Designing a minibinder against a Streptomyces DUF6968 protein

The surface this binder covers on the DUF6968 domain-containing protein of Streptomyces finlayi includes the extended N-terminal segment, a second strand preceded by a short helix, and one face of a longer helix. The 94-residue binder pairs its first strand with the N-terminal segment and its second with the other target strand, while its sixth lies against the long helix.

Target sequence: MELPSARHVVTPMSEHLNVIATRIFEAGEEREIVVTFGAPLPVGEDEWVCTYRISGLTRPDGQPLSSSSEGGESHGHDGVQAIRGALTMANATLVNARTKWGVPLTFLGQQDLMLE

Starting binder sequence: SSPPYILTIIFDFPSGNSVSVSIPIDAEDFPDDDDGDTGPLDVEKEGDDLIFKLATYLKDDEDTYLVFIFKEDANNKITLIDVLFLTEEELLAQ

Predicted starting complex, target first:
């Protein structure tokens, strides 16, 4: 059984987000959560990155969530794979906010967020 | 508060392919050198595909473990198919 390995790098967060798509979620009756996706960008040989940002995501009492709930990036072999990873990460972040913190989230009035 | 930082986690697969994810973190939440919890939790076959679960510790107010679930197909194409946010208790129950 061959196993993958992992390593960590910490850098300042990039500000280069050229938005190509926006999704707006209902957070109860009067609040919105906005997810934006940036254009995938090449960052190396056969390496692309897609960035996403989440705004308006707070606990129901208004307290902030951790910085990991504000966005992220996914890399892929091409731009399409990077986009798919960004969708996966954004979906997981919103689902976690719903399940752990009770953030009321719907898309078009439905529980299915339609990000996967 | 400090400027936001990004934690990039690079997964190197036995096929020679690598996949990365990045999440924002605060300076106070940088992973320690002893974060040996980053690594494979499980490898299972699903038809012709391999499913890898790989965990990393995210030091935040909740001591969250991020579990990344990747699918490797027969052509060694790596796809991130899910991310789970688990407590230590939930992780140990896996």
């Amino acid at each position: 059984m061959e196993l993958p390995s992992a390593r960590h790098v910490v850098t300042p967060m990039s500000e280069h987000l050229n938005v190509i798509a926006t999704r707006i979620f209902e957070a109860g009756e009067e609040r919105e959560i906005v997810v934006t996706f940036g254009a995938p960008l090449p960052v190396g040989e056969d390496e692309w990155v897609c960035t996403y940002r989440i705004s308006g995501l707070t606990r129901p009492d208004g307290q902030p969530l951790s910085s990991s709930s504000e966005g992220g990036e996914s890399h892929g072999h091409d731009g399409v794979q990077a986009i798919r990873g960004a969708l996966t990460m954004a979906n997981a972040t919103l689902v976690n906010a719903r399940t752990k913190w009770g953030v009321p989230l719907t898309f078009l009035g439905q529980q299915d967020l339609m990000l996967e | 508060s400090s400027p936001p930082y990004i934690l990039t986690i690079i997964f190197d697969f036995p096929s020679g392919n690598s996949v990365s994810v990045s999440i924002p973190i605060d300076a106070e939440d940088f992973p320690d050198d002893d974060d040996g919890d980053t690594g494979p939790l499980d490898v299972e076959k699903e038809g012709d595909d391999l499913i890898f679960k790989l965990a990393t510790y995210l030091k935040d107010d909740e001591d969250t473990y991020l579990v990344f679930i990747f699918k490797e197909d027969a052509n060694n194409k790596i796809t991130l198919i899910d991310v789970l946010f688990l407590t230590e208790e939930e992780l140990l129950a896996q």

Nothing here has been made or tested, so all structures and binding effects are computed. Each round mutates the best design so far, initially the starting binder, and mutations carry forward only when they improve on it. Residues belong to the binder unless marked as the target's.

Round 1 makes F85T in the sixth strand, and the result is a predicted loss. The phenylalanine lies across A92, T93 and N96 of the target's long helix. Threonine reaches only the asparagine, and its new hydrogen bond there apparently does not repay the lost nonpolar coverage.

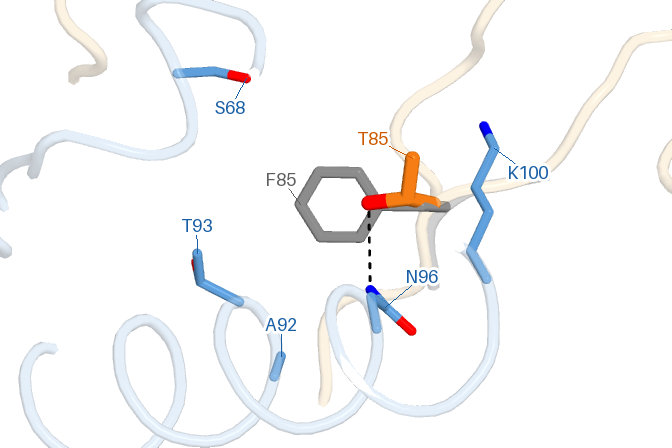
F85T near target A92, T93 and N96, with the old side chain gray, the new one orange and target residues blue. Here and below, any dashes link polar atoms that lie close in one sampled model; the description keeps to bonds found in a majority of the models.

Round 2 combines the loop mutation D26A with F85A, and predicted binding is greatly reduced. A26 cannot keep the aspartate's hydrogen bond to target S67, and A85 touches only target N96. Hydrogen bonds appear from S20 to target H75 and from T64 to target K100, but do not make up the difference. Uncovering the helix probably hurts again, although either mutation could contribute.

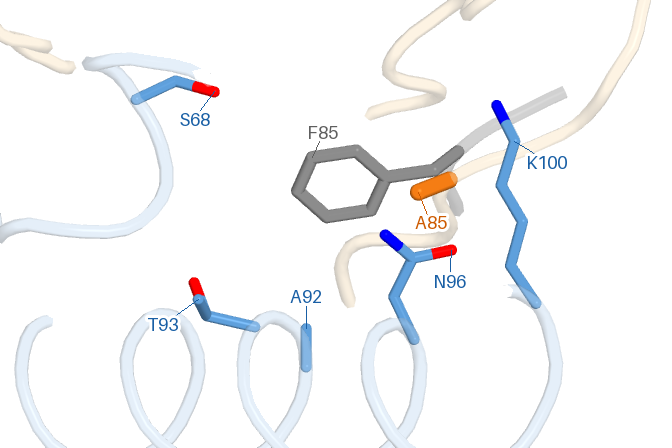
F85A beside target A92, T93 and N96.

In round 3, I25M in the second strand and T56I in the fourth leave predicted binding essentially unchanged. Methionine leaves target V10 and only grazes target S67, while isoleucine lacks the hydroxyl that bonded to target H8. D60 gains hydrogen bonds to target S66 and S67, so the lost contacts may be either minor or compensated.

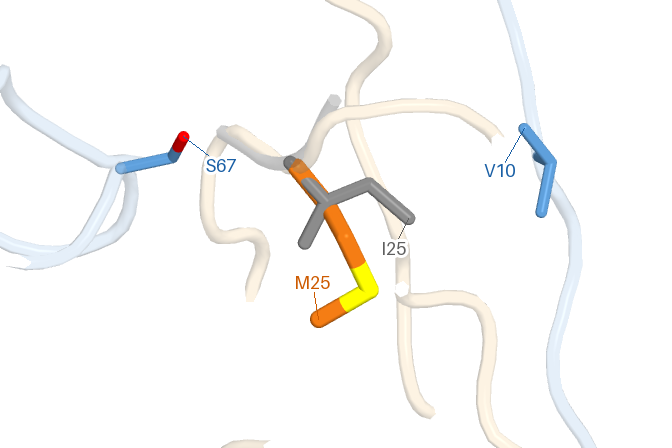
I25M with target V10 and S67.

Round 4 tries I6F in the first strand together with I25L, with no appreciable predicted effect. F6 keeps the backbone hydrogen bond to target T11 and rests against target M13 and E73, as isoleucine does. L25 still meets target V10. Both swaps preserve a hydrophobic side chain and its partners, which may explain the tolerance.

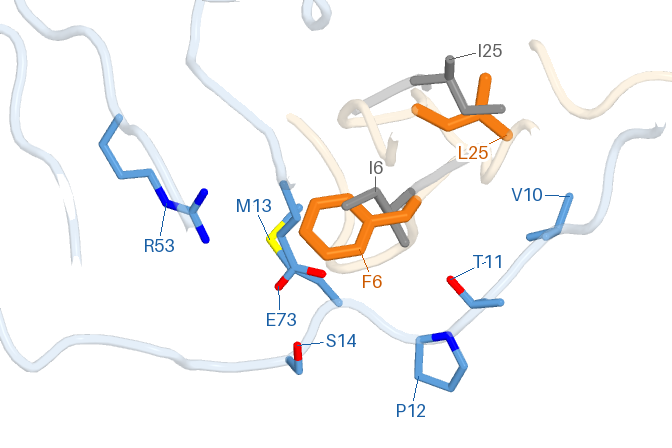
I6F and I25L among target V10, T11, M13 and E73.

V83A, in the sixth strand, is computed to be neutral in round 5. Valine sits against target M89 and A92, whereas the shorter alanine only brushes the helix. F68 picks up a contact with target M89, perhaps making up for it. Shrinking a side chain over this helix does not always carry a cost.

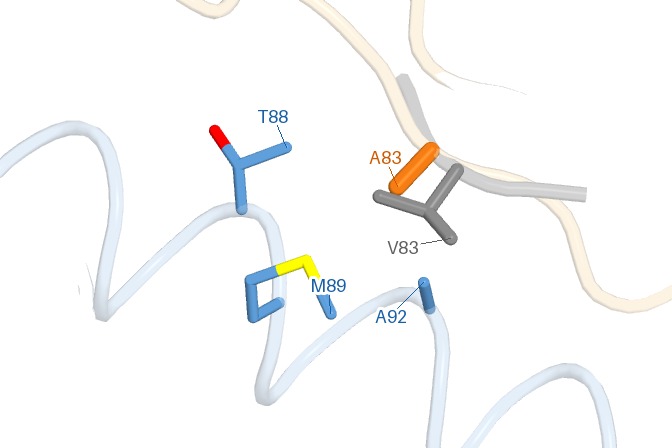
V83A facing target T88, M89 and A92.

Round 6 puts two glutamates in the first strand, Y5E and D12E, and the predicted effect is negative. The tyrosine spans target V10, T11 and P12, but E5 retains only the valine contact. E12 preserves both the backbone bond to target S5 and the salt bridge to target R7. Replacing a ring with a charge over a largely nonpolar patch is the likelier cause, though the pair is not separated.

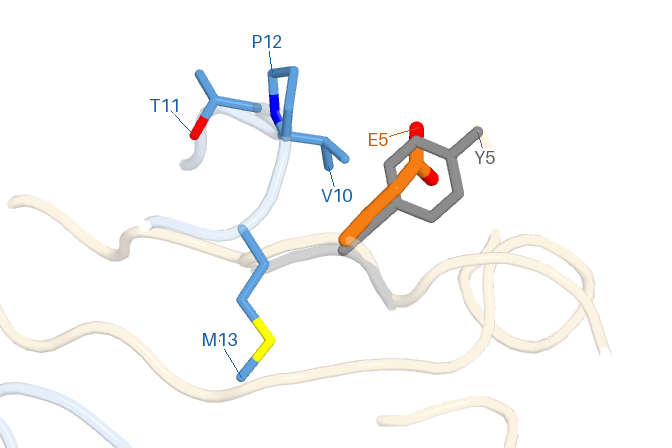
Y5E alongside target V10, T11 and P12.

Round 7 adds a single methyl group to the second strand with V21I, which is predicted to weaken binding. Isoleucine keeps the valine's contact with target M89 and also reaches target S74. The contacts alone do not explain the loss. One possibility is that the extra bulk crowds the place where the two strands pair.

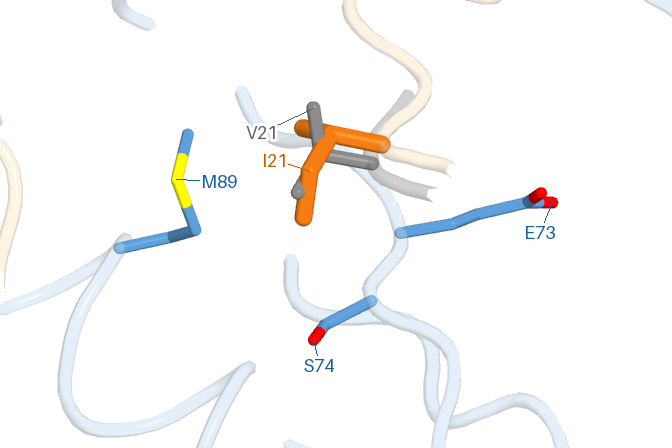
V21I near target S74 and M89.

With I6T in round 8, predicted binding stays about level. Threonine gives up the side-chain contacts with target M13 and E73 but keeps the backbone bond to target T11. Like isoleucine, it is beta-branched and suits a strand. Together with round 4, this suggests that position 6 serves mainly through its backbone.

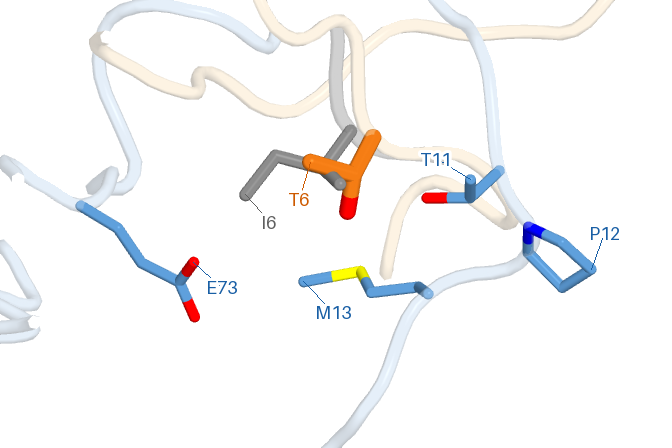
I6T with target T11, M13 and E73.

Round 9 introduces F11D and F13Y in the first strand, giving a large predicted loss. Beforehand, F11 contacts target A6 and F13 contacts target P4. The variant cannot be placed on the target with confidence, so its contacts are unknown. A charge and a hydroxyl may be hard to accommodate against these nonpolar residues, but their separate effects cannot be told apart.

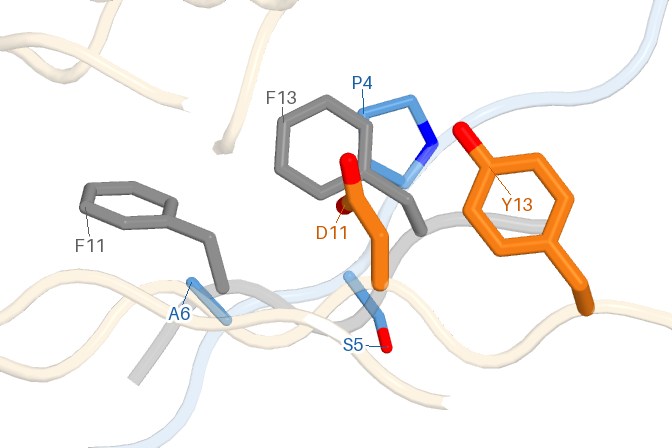
F11D and F13Y near target P4, S5 and A6, with the variant laid onto the earlier design's pose.

In round 10, F85Q is computed to be unfavorable. Glutamine hydrogen-bonds to target N96, as threonine does, and likewise lets go of target A92 and T93. Every replacement so far has lost those contacts, which suggests that the broad face of the ring is worth more here than a polar bond that water could also supply.

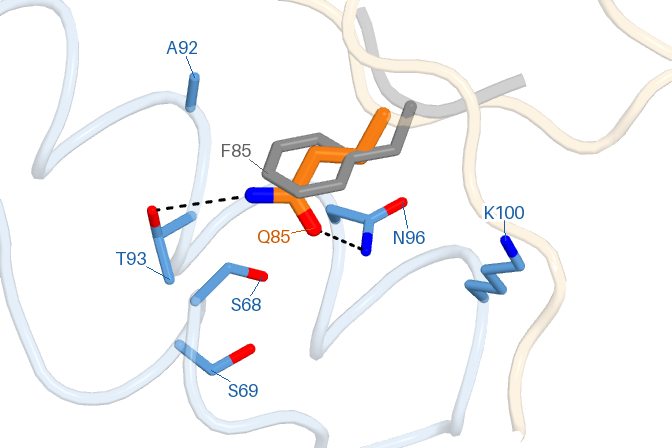
F85Q near target A92, T93 and N96.

Round 11 pairs S22N with I25L, both in the second strand, and predicted binding falls sharply. Asparagine keeps the serine's backbone bond to target E73 and adds hydrogen bonds to target E73 and H75. L25 slips off target V10 this time. Since I25L is tolerated in round 4, suspicion falls on the larger side chain at position 22, though it is not tested alone. Extra hydrogen bonds need not mean a better interface.

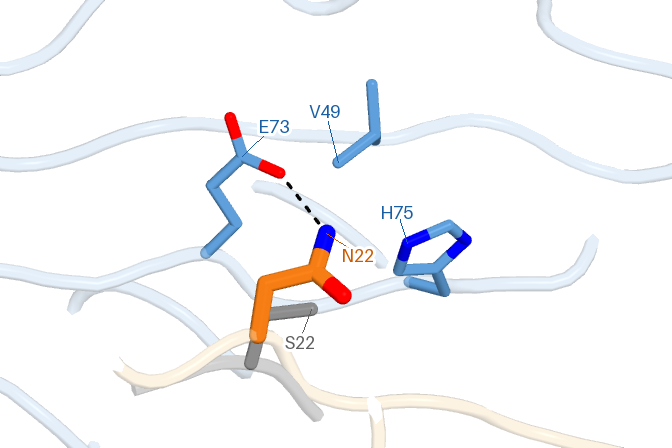
S22N beside target E73 and H75.

Round 12 makes I23M in the second strand and I81T in the sixth, for a predicted loss. I23 only skims target G72 and M89, whereas methionine settles against target S68. Position 81 stays marginally in touch with target T88. Meanwhile I9, P24 and P40 lose contacts with target H8, M13 and L3, respectively, as others form nearby. The isoleucines may help hold the binder's shape, but the cause is unclear.

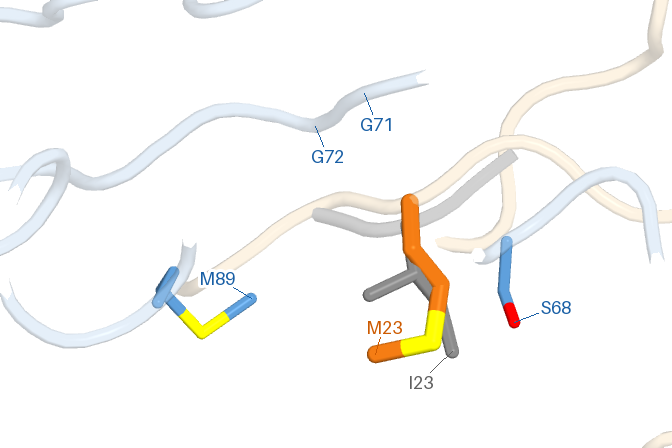
I23M among target S68, G72 and M89.

F13H, alone in round 13, has a strongly negative predicted effect. Histidine still meets target P4, but I9, F11 and P40 lose their contacts with target H8, A6 and L3. The smaller, more polar ring seems to unsettle the packing around the target's N-terminal segment. Round 9 is also consistent with a preference for a wholly nonpolar ring here.

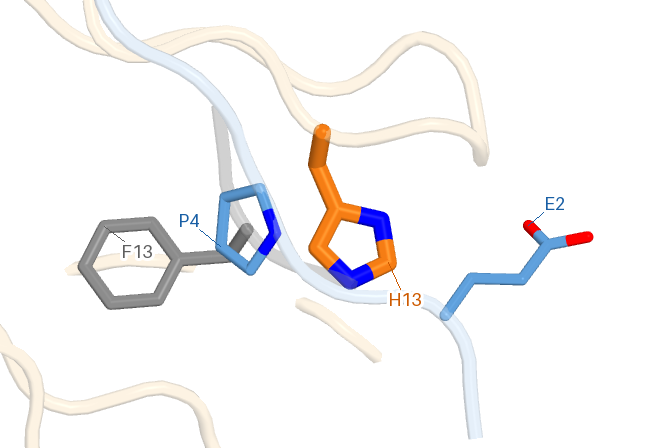
F13H next to target E2 and P4.

Round 14 combines F52M in the fourth strand with E62L in a loop, and predicted binding is reduced. M52 still contacts target P4, L62 still contacts target W101, and E90 gains a salt bridge to target K100. These contacts offer no clear explanation. Flexible methionine may enclose the proline less well than a ring, but either mutation could be responsible.

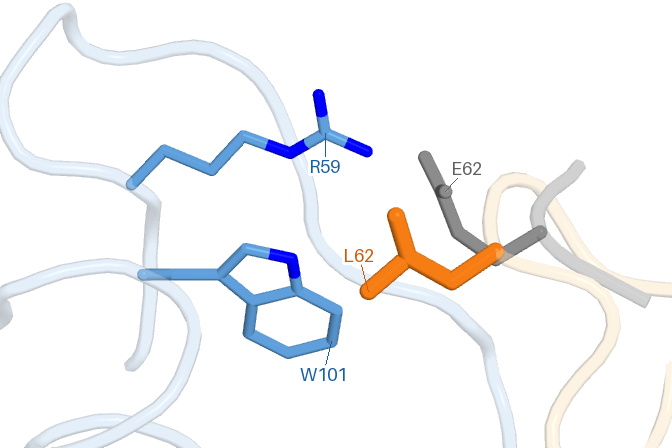
E62L near target R59 and W101.

Round 15 makes P24I in the second strand, and it is predicted to strengthen binding. Proline lies against target M13, S67, S68 and G71, with a backbone bond to S68. Isoleucine keeps that bond, extends its reach to target R53 and E70, and adds a backbone bond to target G71. Proline has no amide hydrogen to donate, so replacing it plausibly lets the strand pairing continue, while the branched side chain covers more surface. The P24I variant becomes the best design so far.

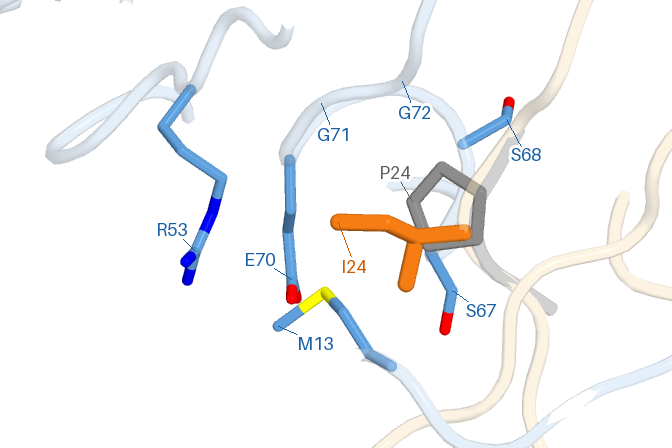
P24I surrounded by target M13, R53, S67, S68, E70 and G71.

In round 16, Y5F and the sixth-strand mutation L80V are added to that design, and their predicted effect is negative. F5 retains target V10 and P12 but loses target T11. L80 lightly touches target S74, G85, T88 and M89, of which valine grazes only T88. The loop carrying D60 and D61 also loses contacts, including a salt bridge from D61 to target K100. Both mutations trim a side chain, and either could account for the decline.

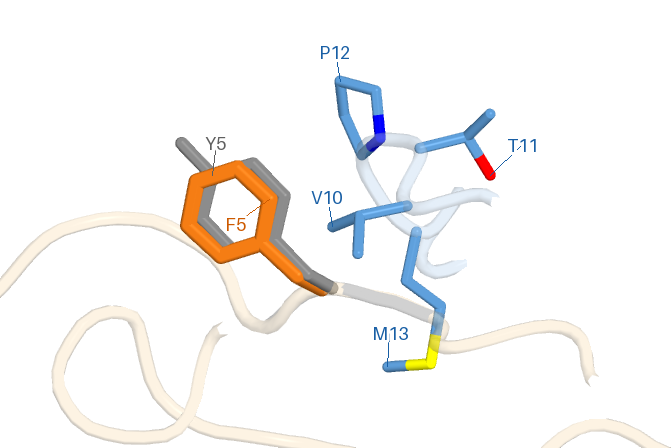
Y5F against target V10, T11 and P12.

Round 17 brings together P4L, in the binder's N-terminal loop, and S22G, producing a predicted gain. L4 keeps the proline's backbone bond and packing with target M13. G22 keeps the backbone bond to target E73 but has no side chain to set against it, and I6 now touches that glutamate. D26 loses its bond to target S67, which therefore seems dispensable. Leucine may suit the methionine better, or glycine may relieve crowding, which would fit round 11. Neither is isolated, and both join P24I in the best design so far.

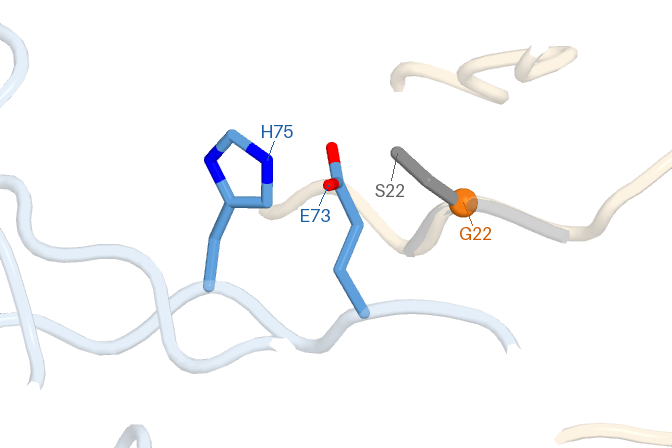
S22G with target E73 and H75.

Round 18 lengthens a loop side chain with D60E, a change computed to be unfavorable. Aspartate nestles against target S66 and hydrogen-bonds to it and to both the side chain and backbone of target S67. Glutamate bonds to target S66 and S68 instead, and although D26 regains target S67, T38 and V43 lose contacts along the target's N-terminal segment. The charge is the same, so the shorter reach of aspartate probably fits the start of this helix better.

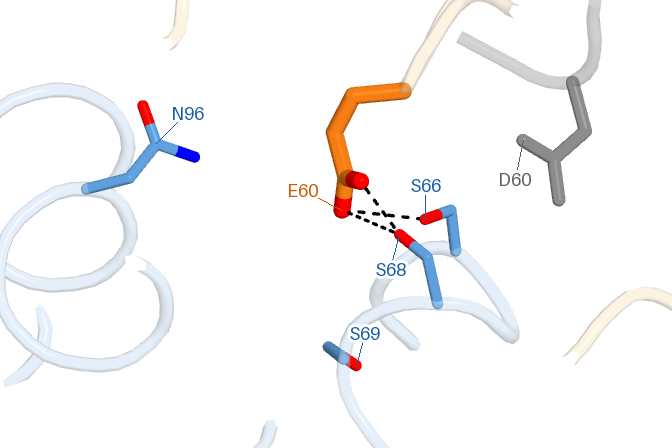
D60E near target S66 and S68, with the old binder laid onto the new pose.

Round 19 tries S20T in the second strand and P40V in the third, and predicted binding holds steady. Threonine reproduces the serine's backbone bond and packing with target H75. Valine keeps target L3 and adds target P4, while I6 loses target E73 and V43 loses target L3. These small exchanges may cancel, and neither mutation is kept.

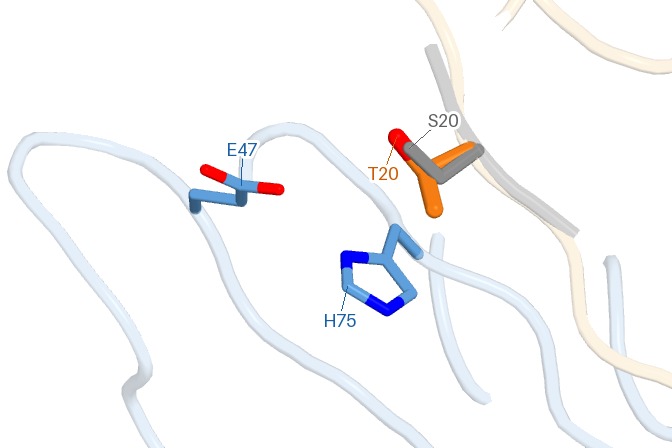
S20T beside target E47 and H75.

The best design overall is the one from round 17, carrying P4L, S22G and P24I. Its predicted binding is greatly improved over the start, and its interface is modelled with confidence.

Final binder sequence: SSPLYILTIIFDFPSGNSVSVGIIIDAEDFPDDDDGDTGPLDVEKEGDDLIFKLATYLKDDEDTYLVFIFKEDANNKITLIDVLFLTEEELLAQ

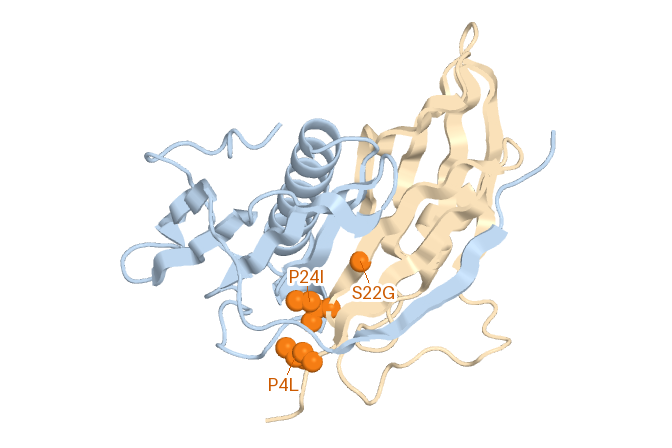
The final complex, with the target pale blue, the binder pale orange and the side chains that differ from the start as orange spheres.

The predictions favor a binder that pairs backbones with both target strands, using positions 4 through 12 along target S5 to M13 and positions 20 through 24 along target G71 to H75. At position 24 they favor isoleucine, with its free amide and branched hydrophobic side chain, over proline. They favor valine over isoleucine at 21, and glycine at 22 in combination with leucine at 4.

Around that pairing, the predictions favor phenylalanine at 13 against target P4, phenylalanine at 85 across target A92, T93 and N96, and a short aspartate at 60 for target S66 and S67. Evidence from paired mutations also supports keeping Y5, F11 and F52, though less firmly. Positions 6 and 83 accept smaller side chains, and 20, 25, 40 and 56 appear to allow some variation.

The changes to avoid, as computed, are polar replacements for the rings at 13 and 85, extra length at 21 or 60, and probably extra bulk at 22 or charges at 5 and 11. On this surface, a new side-chain hydrogen bond is not predicted to make up for lost packing or a poorer fit.